# Mutating a minibinder against a fungal GST C-terminal domain-containing protein

The binder covered a largely helical surface of the target, a GST C-terminal domain-containing protein from Fungi incertae sedis. Aromatic and aliphatic side chains lined this surface, with loops and polar residues around them. The 67-residue minibinder had three helices, and its third supplied most of the starting contacts.

Target sequence: MISSILCSSSDPEYSGRFTVPVLWDKKHSTIVNNESSEIIRMFNTVFDDVVPQTRGLTYYPEHLRPEIDSINEWIYDTVNNGVYKCGFATTQAAYEKNVVPLFKSLDRLEEILSKNEFLVANTFTEADIRLWTTIVRFDPVYHGHFKCNVKSIEKDYPNILRWARQIYQMPHVAGTFNLTHIKRHYYMSHRQVNPTQVVPYGNGPDLAHPVIKGSQ

Starting binder sequence: MEEKIEELFKKIEEFVDKASSGDSEFNFEEFKELAKQFAEAAKEGGSELALIELFLFFQIFILSISF

Predicted complex (target, then binder):
Amino acid sequence: MISSILCSSSDPEYSGRFTVPVLWDKKHSTIVNNESSEIIRMFNTVFDDVVPQTRGLTYYPEHLRPEIDSINEWIYDTVNNGVYKCGFATTQAAYEKNVVPLFKSLDRLEEILSKNEFLVANTFTEADIRLWTTIVRFDPVYHGHFKCNVKSIEKDYPNILRWARQIYQMPHVAGTFNLTHIKRHYYMSHRQVNPTQVVPYGNGPDLAHPVIKGSQ
Amino acid sequence: MEEKIEELFKKIEEFVDKASSGDSEFNFEEFKELAKQFAEAAKEGGSELALIELFLFFQIFILSISF
């Protein structure tokens, strides 16, 4: 778990690295301390210049915030950060403590998406955006690299896969996703997890595969 | 105008790709120039859709930086 959010200064799950949720907290209170924070500030400056014209077009609408925050909490704890807790675990007990809730939460998400197009109120929100970043990396990276191998998205989670494809295929979203760079980053920068720095050949599911066929 | 906005988005995508690779230097002046051009094009085009698309792109990029 993130030391700056949960912290307690003694959180045993803290690995000494920042995750995306830590950056979000830093952005809301302090954007202070790395190259990513500088990039985020600049991008937000650009968007602040144009957002006033789209005030009512947010992925965090006020009437849905309690539900968004509620789902984000357990998704963050067990999924977004859960994959890291599995991969950086140094004992069998720590690994098993985290891999079980991870797949329990993925099963829960599959059930939700079997009945809904998106996670909250059948509306595309921040909850979807946060989950999507982990899901698209799951099969090509987290499954092998972090030993999150009980199930895979492509084989075992058809509704999560459909949802991931729908989001990938939104205008320009594919441009945020460079799988070659992502795989190199994970497999080559975590020597305690992957000492040989060999990058696996597989790419996970084809996110560009058509979701809606024969439509207009 | 839509062609101009798409061209600018492609340049932003290339910048984001360089920034996320870990092997390239961050070019702040290049980003400022792209942001200025996009803001101008979106304002002149009146494209609410372009603004929504850019906002989503930034949110995903922000979340992806450390993954």
């Amino acid at each position: 778990m993130i030391s700056s959010i949960l912290c307690s200064s003694s959180d045993p799950e803290y690995s000494g690295r920042f995750t995306v949720p830590v950056l979000w907290d830093k952005k809301h209170s302090t954007i202070v301390n790395n190259e990513s924070s500088e990039i985020i500030r600049m991008f937000n400056t650009v968007f602040d210049d144009v957002v006033p014209q789209t005030r009512g077009l947010t992925y965090y609408p006020e009437h849905l915030r309690p539900e968004i925050d509620s789902i984000n909490e357990w998704i963050y704890d067990t999924v977004n950060n859960g994959v890291y807790k599995c991969g950086f675990a140094t004992t069998q007990a720590a690994y098993e403590k985290n891999v079980v809730p991870l797949f329990k939460s993925l099963d829960r998400l599959e059930e939700i998406l079997s009945k809904n197009e998106f996670l909250v109120a059948n509306t595309f929100t921040e909850a979807d955006i946060r989950l999507w970043t982990t899901i698209v990396r799951f099969d090509p990276v987290y499954h092998g690299h972090f030993k999150c191998n009980v199930k895979s998205i492509e084989k075992d989670y058809p509704n999560i896969l459909r949802w991931a494809r729908q989001i990938y295929q939104m205008p320009h979203v594919a441009g945020t996703f460079n799988l070659t760079h992502i795989k190199r980053h994970y497999y080559m920068s975590h020597r305690q997890v992957n000492p040989t720095q060999v990058v696996p050949y597989g790419n996970g599911p084809d996110l560009a595969h058509p979701v809606i066929k024969g439509s207009q | 105008m839509e062609e101009k906005i798409e061209e600018l988005f492609k340049k932003i995508e290339e910048f984001v790709d360089k920034a996320s690779s870990g092997d390239s230097e961050f070019n702040f002046e290049e980003f400022k120039e792209l942001a200025k051009q996009f803001a101008e094009a979106a304002k002149e085009g009146g494209s609410e859709l372009a603004l929504i698309e850019l906002f989503l792109f930034f949110q995903i990029f922000i979340l992806s930086i450390s993954f």

All structures and binding changes here came from computation, and none was observed experimentally. Each variant was built on and compared with the baseline, the best design up to that point. Mutations always refer to the binder.

## Variant 1: A35->L, I52->Q

With these mutations, the binder was predicted to bind far more avidly than the starting design. In helix 2, L35 packed against target V46, which alanine had only grazed. In helix 3, Q52 kept isoleucine's contact with target L57 and added Y59. Binder S20 also gained a hydrogen bond to target H181. Longer reach may have helped at either position, and both mutations entered the baseline.

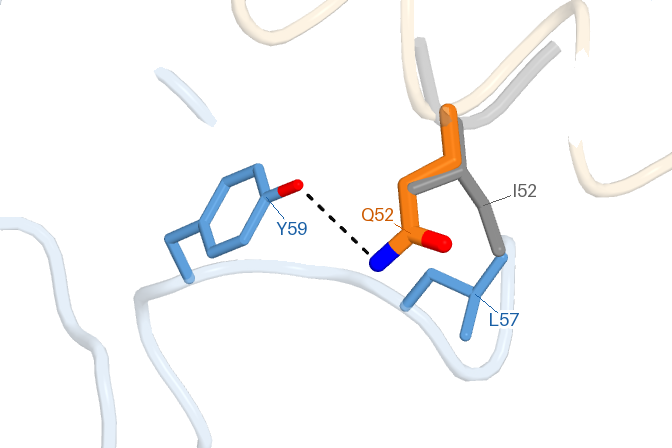
I52->Q beside target L57 and Y59, with the old side chain gray, the new one orange and target residues blue. Dashes in these pictures mark polar contacts in a single prediction; the text goes by what most predictions agree on, which may be fewer bonds.

## Variant 2: S20->R, K32->L, K43->Y, Q52->L

Against the baseline, this set was predicted to make a much poorer binder. R20 in helix 1 traded serine's hydrogen bond to target H181 for one to the G175 backbone. Y43 reached target V51 and Q53, L52 added T58, and L32 made no lasting contact. The pose shifted and binder D17 lost its bond to target N178, so the new packing may have cost helix 1 its polar attachments.

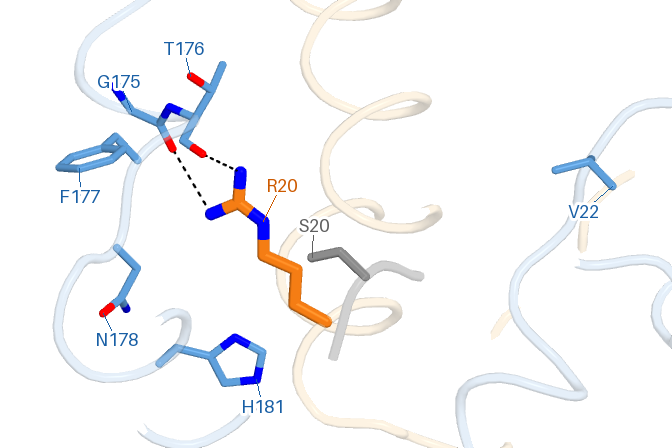
S20->R near target G175, T176, N178 and H181.

## Variant 3: F9->Y, E13->D, I60->L, L63->F

Modelled binding strength fell far below the baseline's. Y9 still lay against target H172, while L60 added target I129 and F63 added E126. D13, a carbon shorter than glutamate, lost the hydrogen bond to target H172, and helix 1 also released N178 and H181. Those losses plausibly outweighed the added packing.

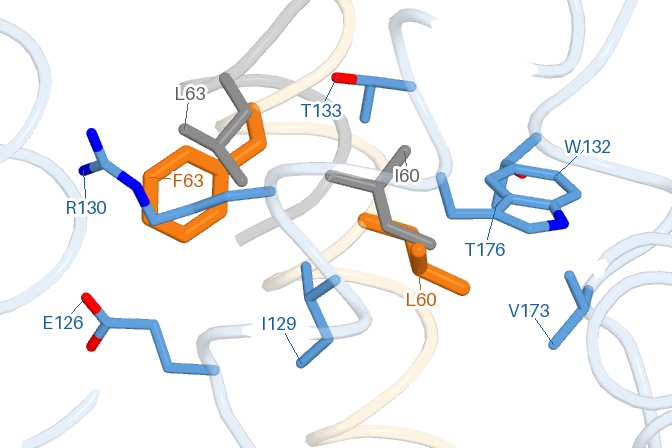
I60->L and L63->F among target E126, I129, R130, W132, V173 and T176.

## Variant 4: F9->Q, F58->M

This variant was expected to bind less avidly than the baseline. Q9 still touched target H172 and M58 still touched target F43. Each replaced a flat ring with a flexible chain, but the unchanged contacts did not explain the decline.

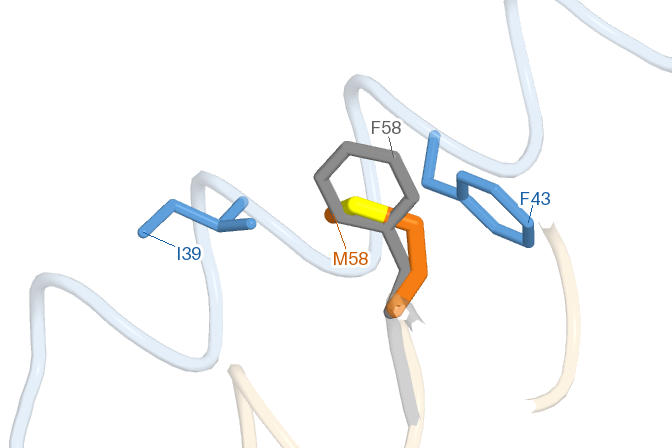
F58->M beside target I39 and F43.

## Variant 5: S21->N, E48->S, E53->R, L56->V

The prediction was for a much poorer binder, with no reliable bound arrangement. In the baseline, L56 had nestled among target Y59, F124, I129 and V173, E53 had lain against P171 and H172, and S21 had met H181. Shortening the leucine or reversing the charge at 53 could have disrupted the fit, though neither was tested alone.

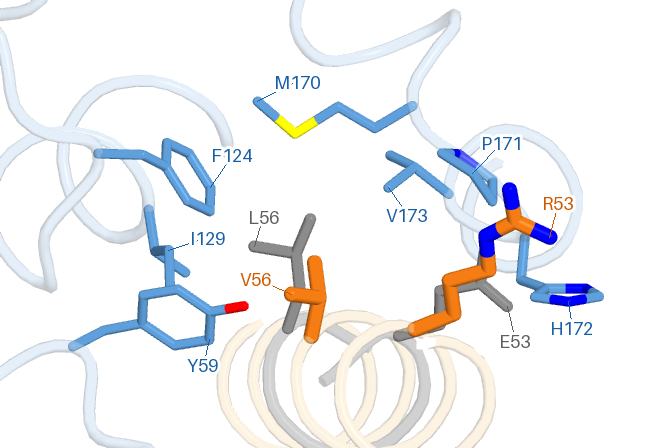
L56->V and E53->R near target Y59, F124, I129, P171, H172 and V173.

## Variant 6: G22->A, E48->R, L51->K, L56->Q

Computed binding was far weaker than for the baseline, and the complex was too uncertain to interpret. G22, E48 and L51 had only brushed the target. Position 56 seemed the likeliest culprit, since a polar amide would suit leucine's hydrophobic surroundings poorly.

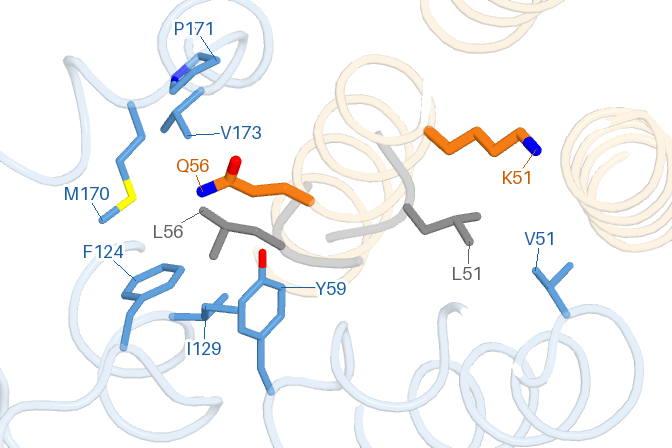
L56->Q and L51->K near target V51, Y59, F124, I129 and V173.

## Variant 7: F9->K, S21->E

The binder was predicted to bind far less avidly, again without a dependable pose. F9 had rested on target H172 and S21 on target H181. Placing long, charged side chains at both histidine contacts may have unseated helix 1.

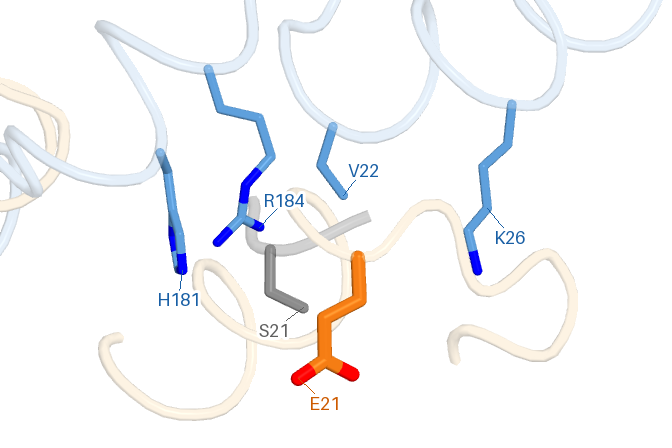
S21->E laid onto the earlier design's pose, near target H181 and R184.

## Variant 8: F9->K, G22->S, Q59->Y, I65->S

These mutations left a much poorer binder in the prediction. Binder Y59 packed against target I40, Y59 and I129 and hydrogen-bonded to E126, where glutamine had made little contact. S22 and S65 offered almost nothing. K9 only skimmed target H172, and in the shifted pose helix 1 lost its hydrogen bonds to H172, N178 and H181, which the tyrosine apparently could not offset.

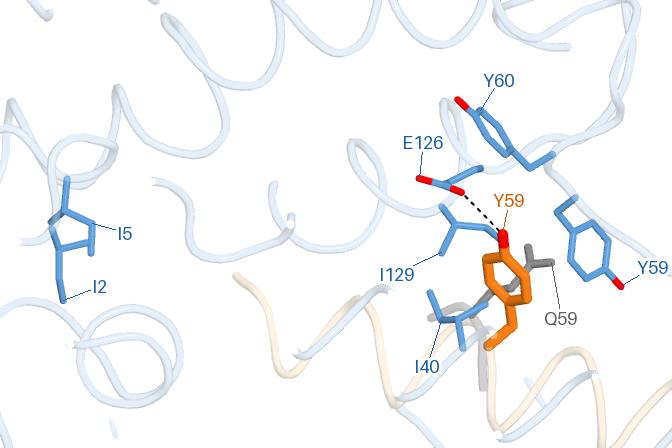
Q59->Y among target I40, Y59, E126 and I129.

## Variant 9: I60->L

Predicted binding strength rose above the baseline's. Leucine met the same target residues as isoleucine, W132, V173 and T176, but the pose shifted and binder K32 and L35 reached target V50. Moving the side-chain branch away from the backbone may have let helix 3 settle better. I60->L was carried forward, and its success alone suggested that variant 3 had suffered from its other mutations.

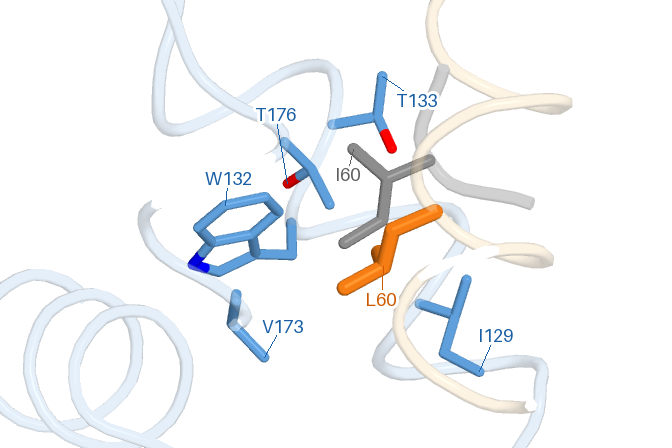
I60->L beside target W132, V173 and T176.

## Variant 10: N27->D, L51->A

This pair was expected to bind far less avidly than the baseline. Loop position 27 had no stable contact before or after. L51 had packed against target Q53 and T54, whereas alanine only grazed F47. The pose moved and binder F26 and F31 left target F43, suggesting that leucine's bulk had helped position the binder.

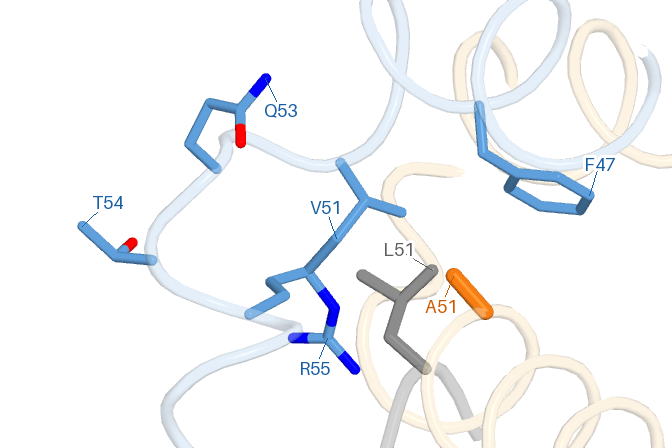
L51->A near target F47, V51, Q53 and T54.

## Variant 11: F38->Y, F57->W

The mutations were predicted to leave a poorer binder. Position 38 stayed clear of the target. F57 had spanned target H172, G175 and T176, but W57 kept only T176, and helix 1 lost its bonds to N178 and H181. The larger indole probably fitted this spot less well.

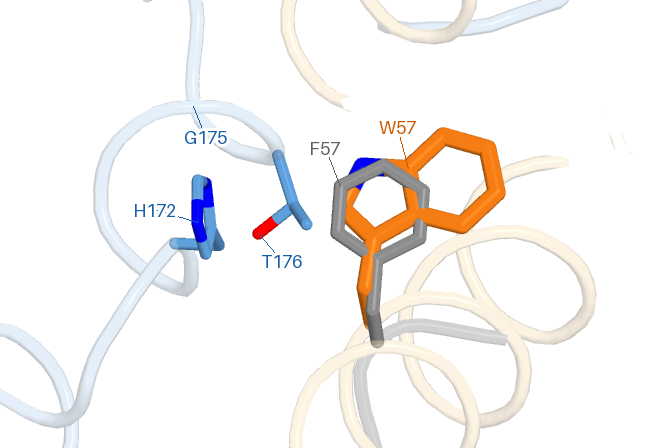
F57->W beside target H172, G175 and T176.

## Variant 12: E6->S, K32->E, F57->Q, L60->M

Modelled binding dropped far below the baseline's, and no trustworthy pose emerged. E6 had made no regular contact, but K32 had touched target V46 and V50, and F57 and L60 had together covered target W132, H172, V173, G175 and T176. Making both helix 3 residues more flexible, and one polar, may have loosened that packing.

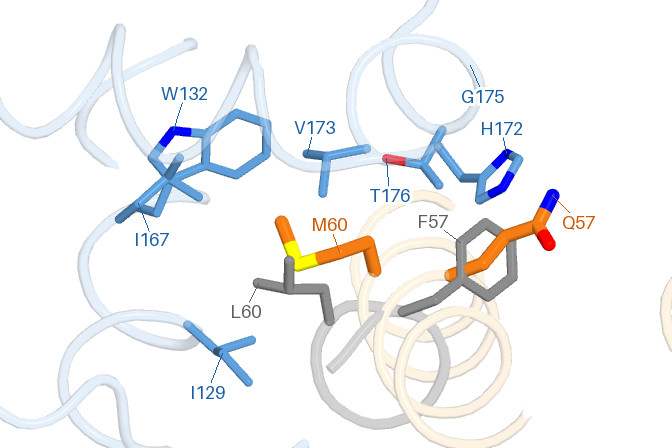
L60->M and F57->Q near target W132, H172, V173, G175 and T176.

## Variant 13: F9->W, F31->L, F58->M, F67->Q

This variant was predicted to bind more avidly than the baseline. W9 kept the packing on target H172 and added a hydrogen bond, which phenylalanine's ring cannot form. Terminal Q67 retained a backbone bond to target Y84, lost one to Y186, and gained hydrogen bonds to T133 and Y142. In the shifted pose, binder S64 bonded to target R137, while L31 and M58 gave up target F43. The polar gains may have outweighed the lost aromatic packing, and all four mutations were kept.

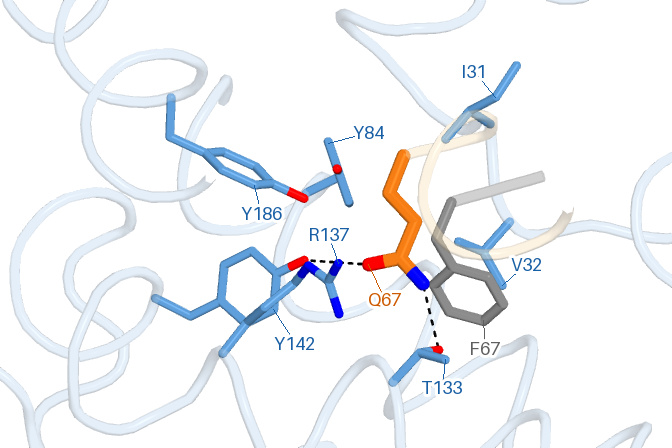
F67->Q among target Y84, T133, R137, Y142 and Y186.

## Variant 14: S21->N, L35->V, Q52->I, Q59->N

The computed result was a much poorer binder. N21 added a hydrogen bond to target R184, and V35 gained M42 and V46. However, I52 lost target Y59 and the shorter N59 no longer reached I129. Both glutamines may have mattered for their length, though the contacts hardly explained so large a fall.

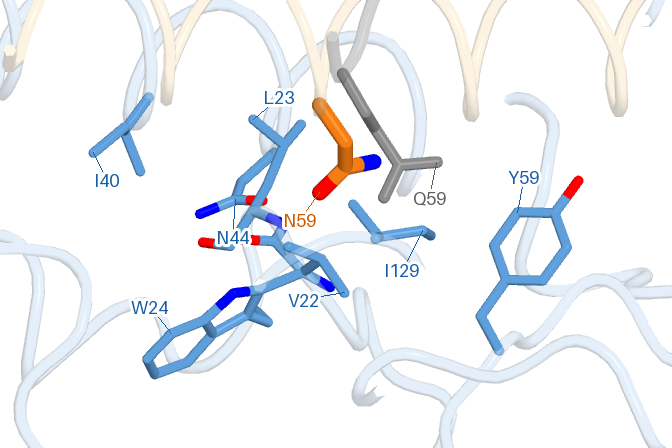
Q59->N near target I40, N44, Y59 and I129.

## Variant 15: K43->E

Predicted binding strength was about level with the baseline's. In a shifted pose, E43 in helix 2 hydrogen-bonded to target Q53, which lysine had only brushed. An exposed bond competes with water and may add little. The mutation was not kept.

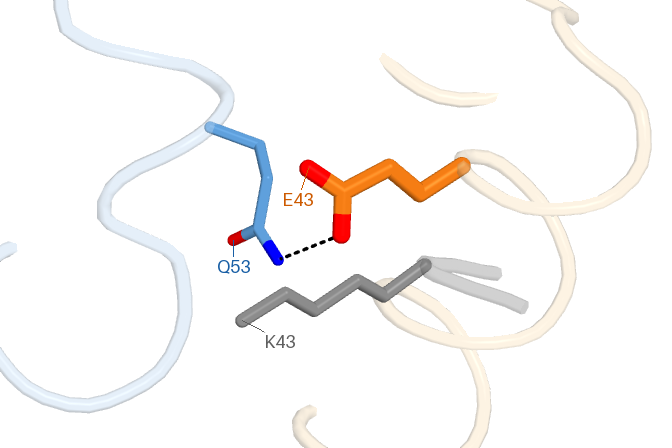
K43->E beside target Q53.

## Variant 16: G22->V, S24->Q, E48->D, L63->F

The binder was expected to bind less avidly than the baseline. V22 reached target H185 and F63 added target S36 and I40, while Q24 and D48 made no lasting contact. The pose shifted, breaking binder D23's salt bridge with target R184 and pulling L56 off I129. The added bulk may have displaced more useful contacts.

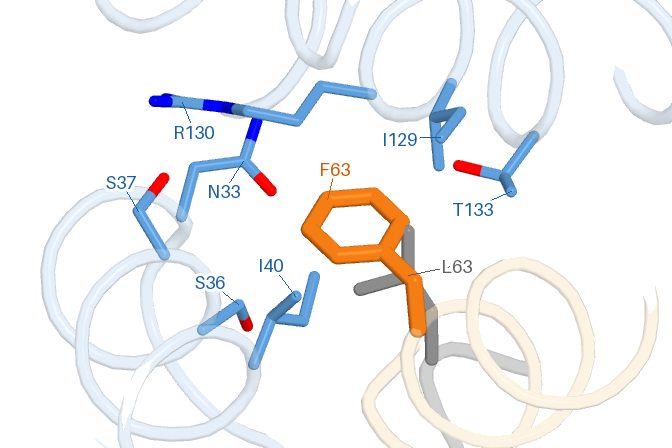
L63->F among target S36, I40, I129, R130 and T133.

## Variant 17: G22->A

The prediction was for an essentially unchanged binder. Neither residue at this loop position engaged the target consistently, so the methyl group seemed merely tolerated. The baseline stood.

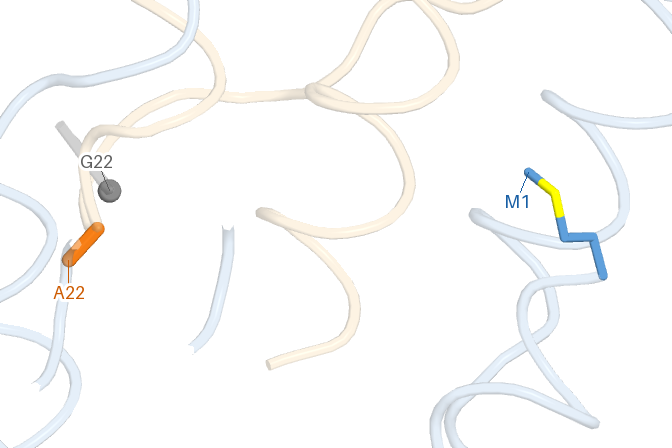
G22->A near target M1.

## Variant 18: W9->L

Modelled binding strength was far lower than the baseline's. Leucine lost both the packing and the hydrogen bond at target H172, and binder E13, D17 and S20 lost their bonds to target H172, N178 and H181. This lone mutation suggested that the indole helped hold all of helix 1 in place.

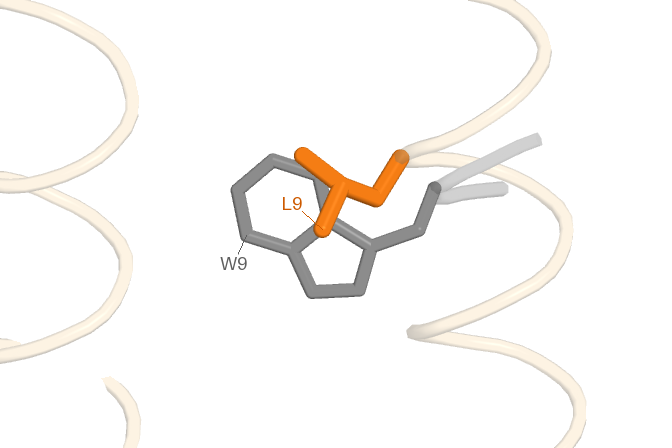
W9->L, with the old binder laid onto the new pose and no target residue close enough to draw.

## What the target wanted from a binder

The best design was variant 13, carrying F9->W, F31->L, A35->L, I52->Q, F58->M, I60->L and F67->Q. It had a confidently modelled interface and was predicted to bind far more strongly than the start.

Final binder sequence: MEEKIEELWKKIEEFVDKASSGDSEFNFEELKELLKQFAEAAKEGGSELALQELFLFMQLFILSISQ

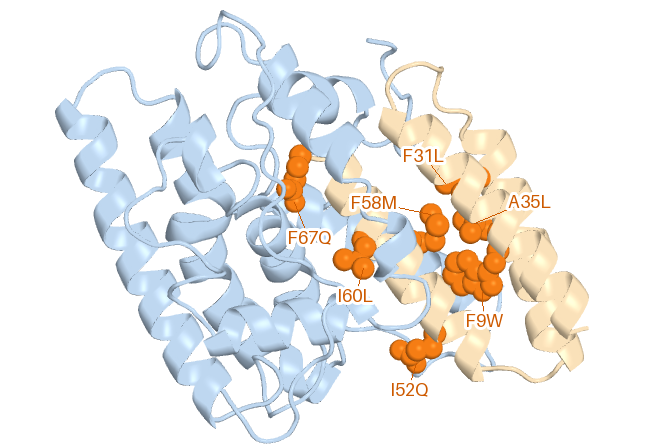
The final complex, with the target pale blue, the binder pale orange and side chains that differ from the start as orange spheres.

The predictions favored a hydrophobic helix 3: L56 against target Y59, F124, I129 and V173, F57 against target H172, G175 and T176, and leucine rather than isoleucine at 60, against target W132. Binder L51, F55 and L63 extended this packing.

Around that core, they favored tryptophan at 9 against target H172, with polar E13, D17, S20 and D23 pairing with target H172, N178, H181 and R184. Glutamines at 52 and 67 also appeared in improved designs, although never as lone mutations.

The clearest change to avoid was leucine at 9. Evidence from combined mutations also argued against smaller or polar residues at 51 and 56, replacing F57 or S21, and phenylalanine at 63. New contacts generally did not pay in the predictions when helix 1 lost its hydrogen bonds.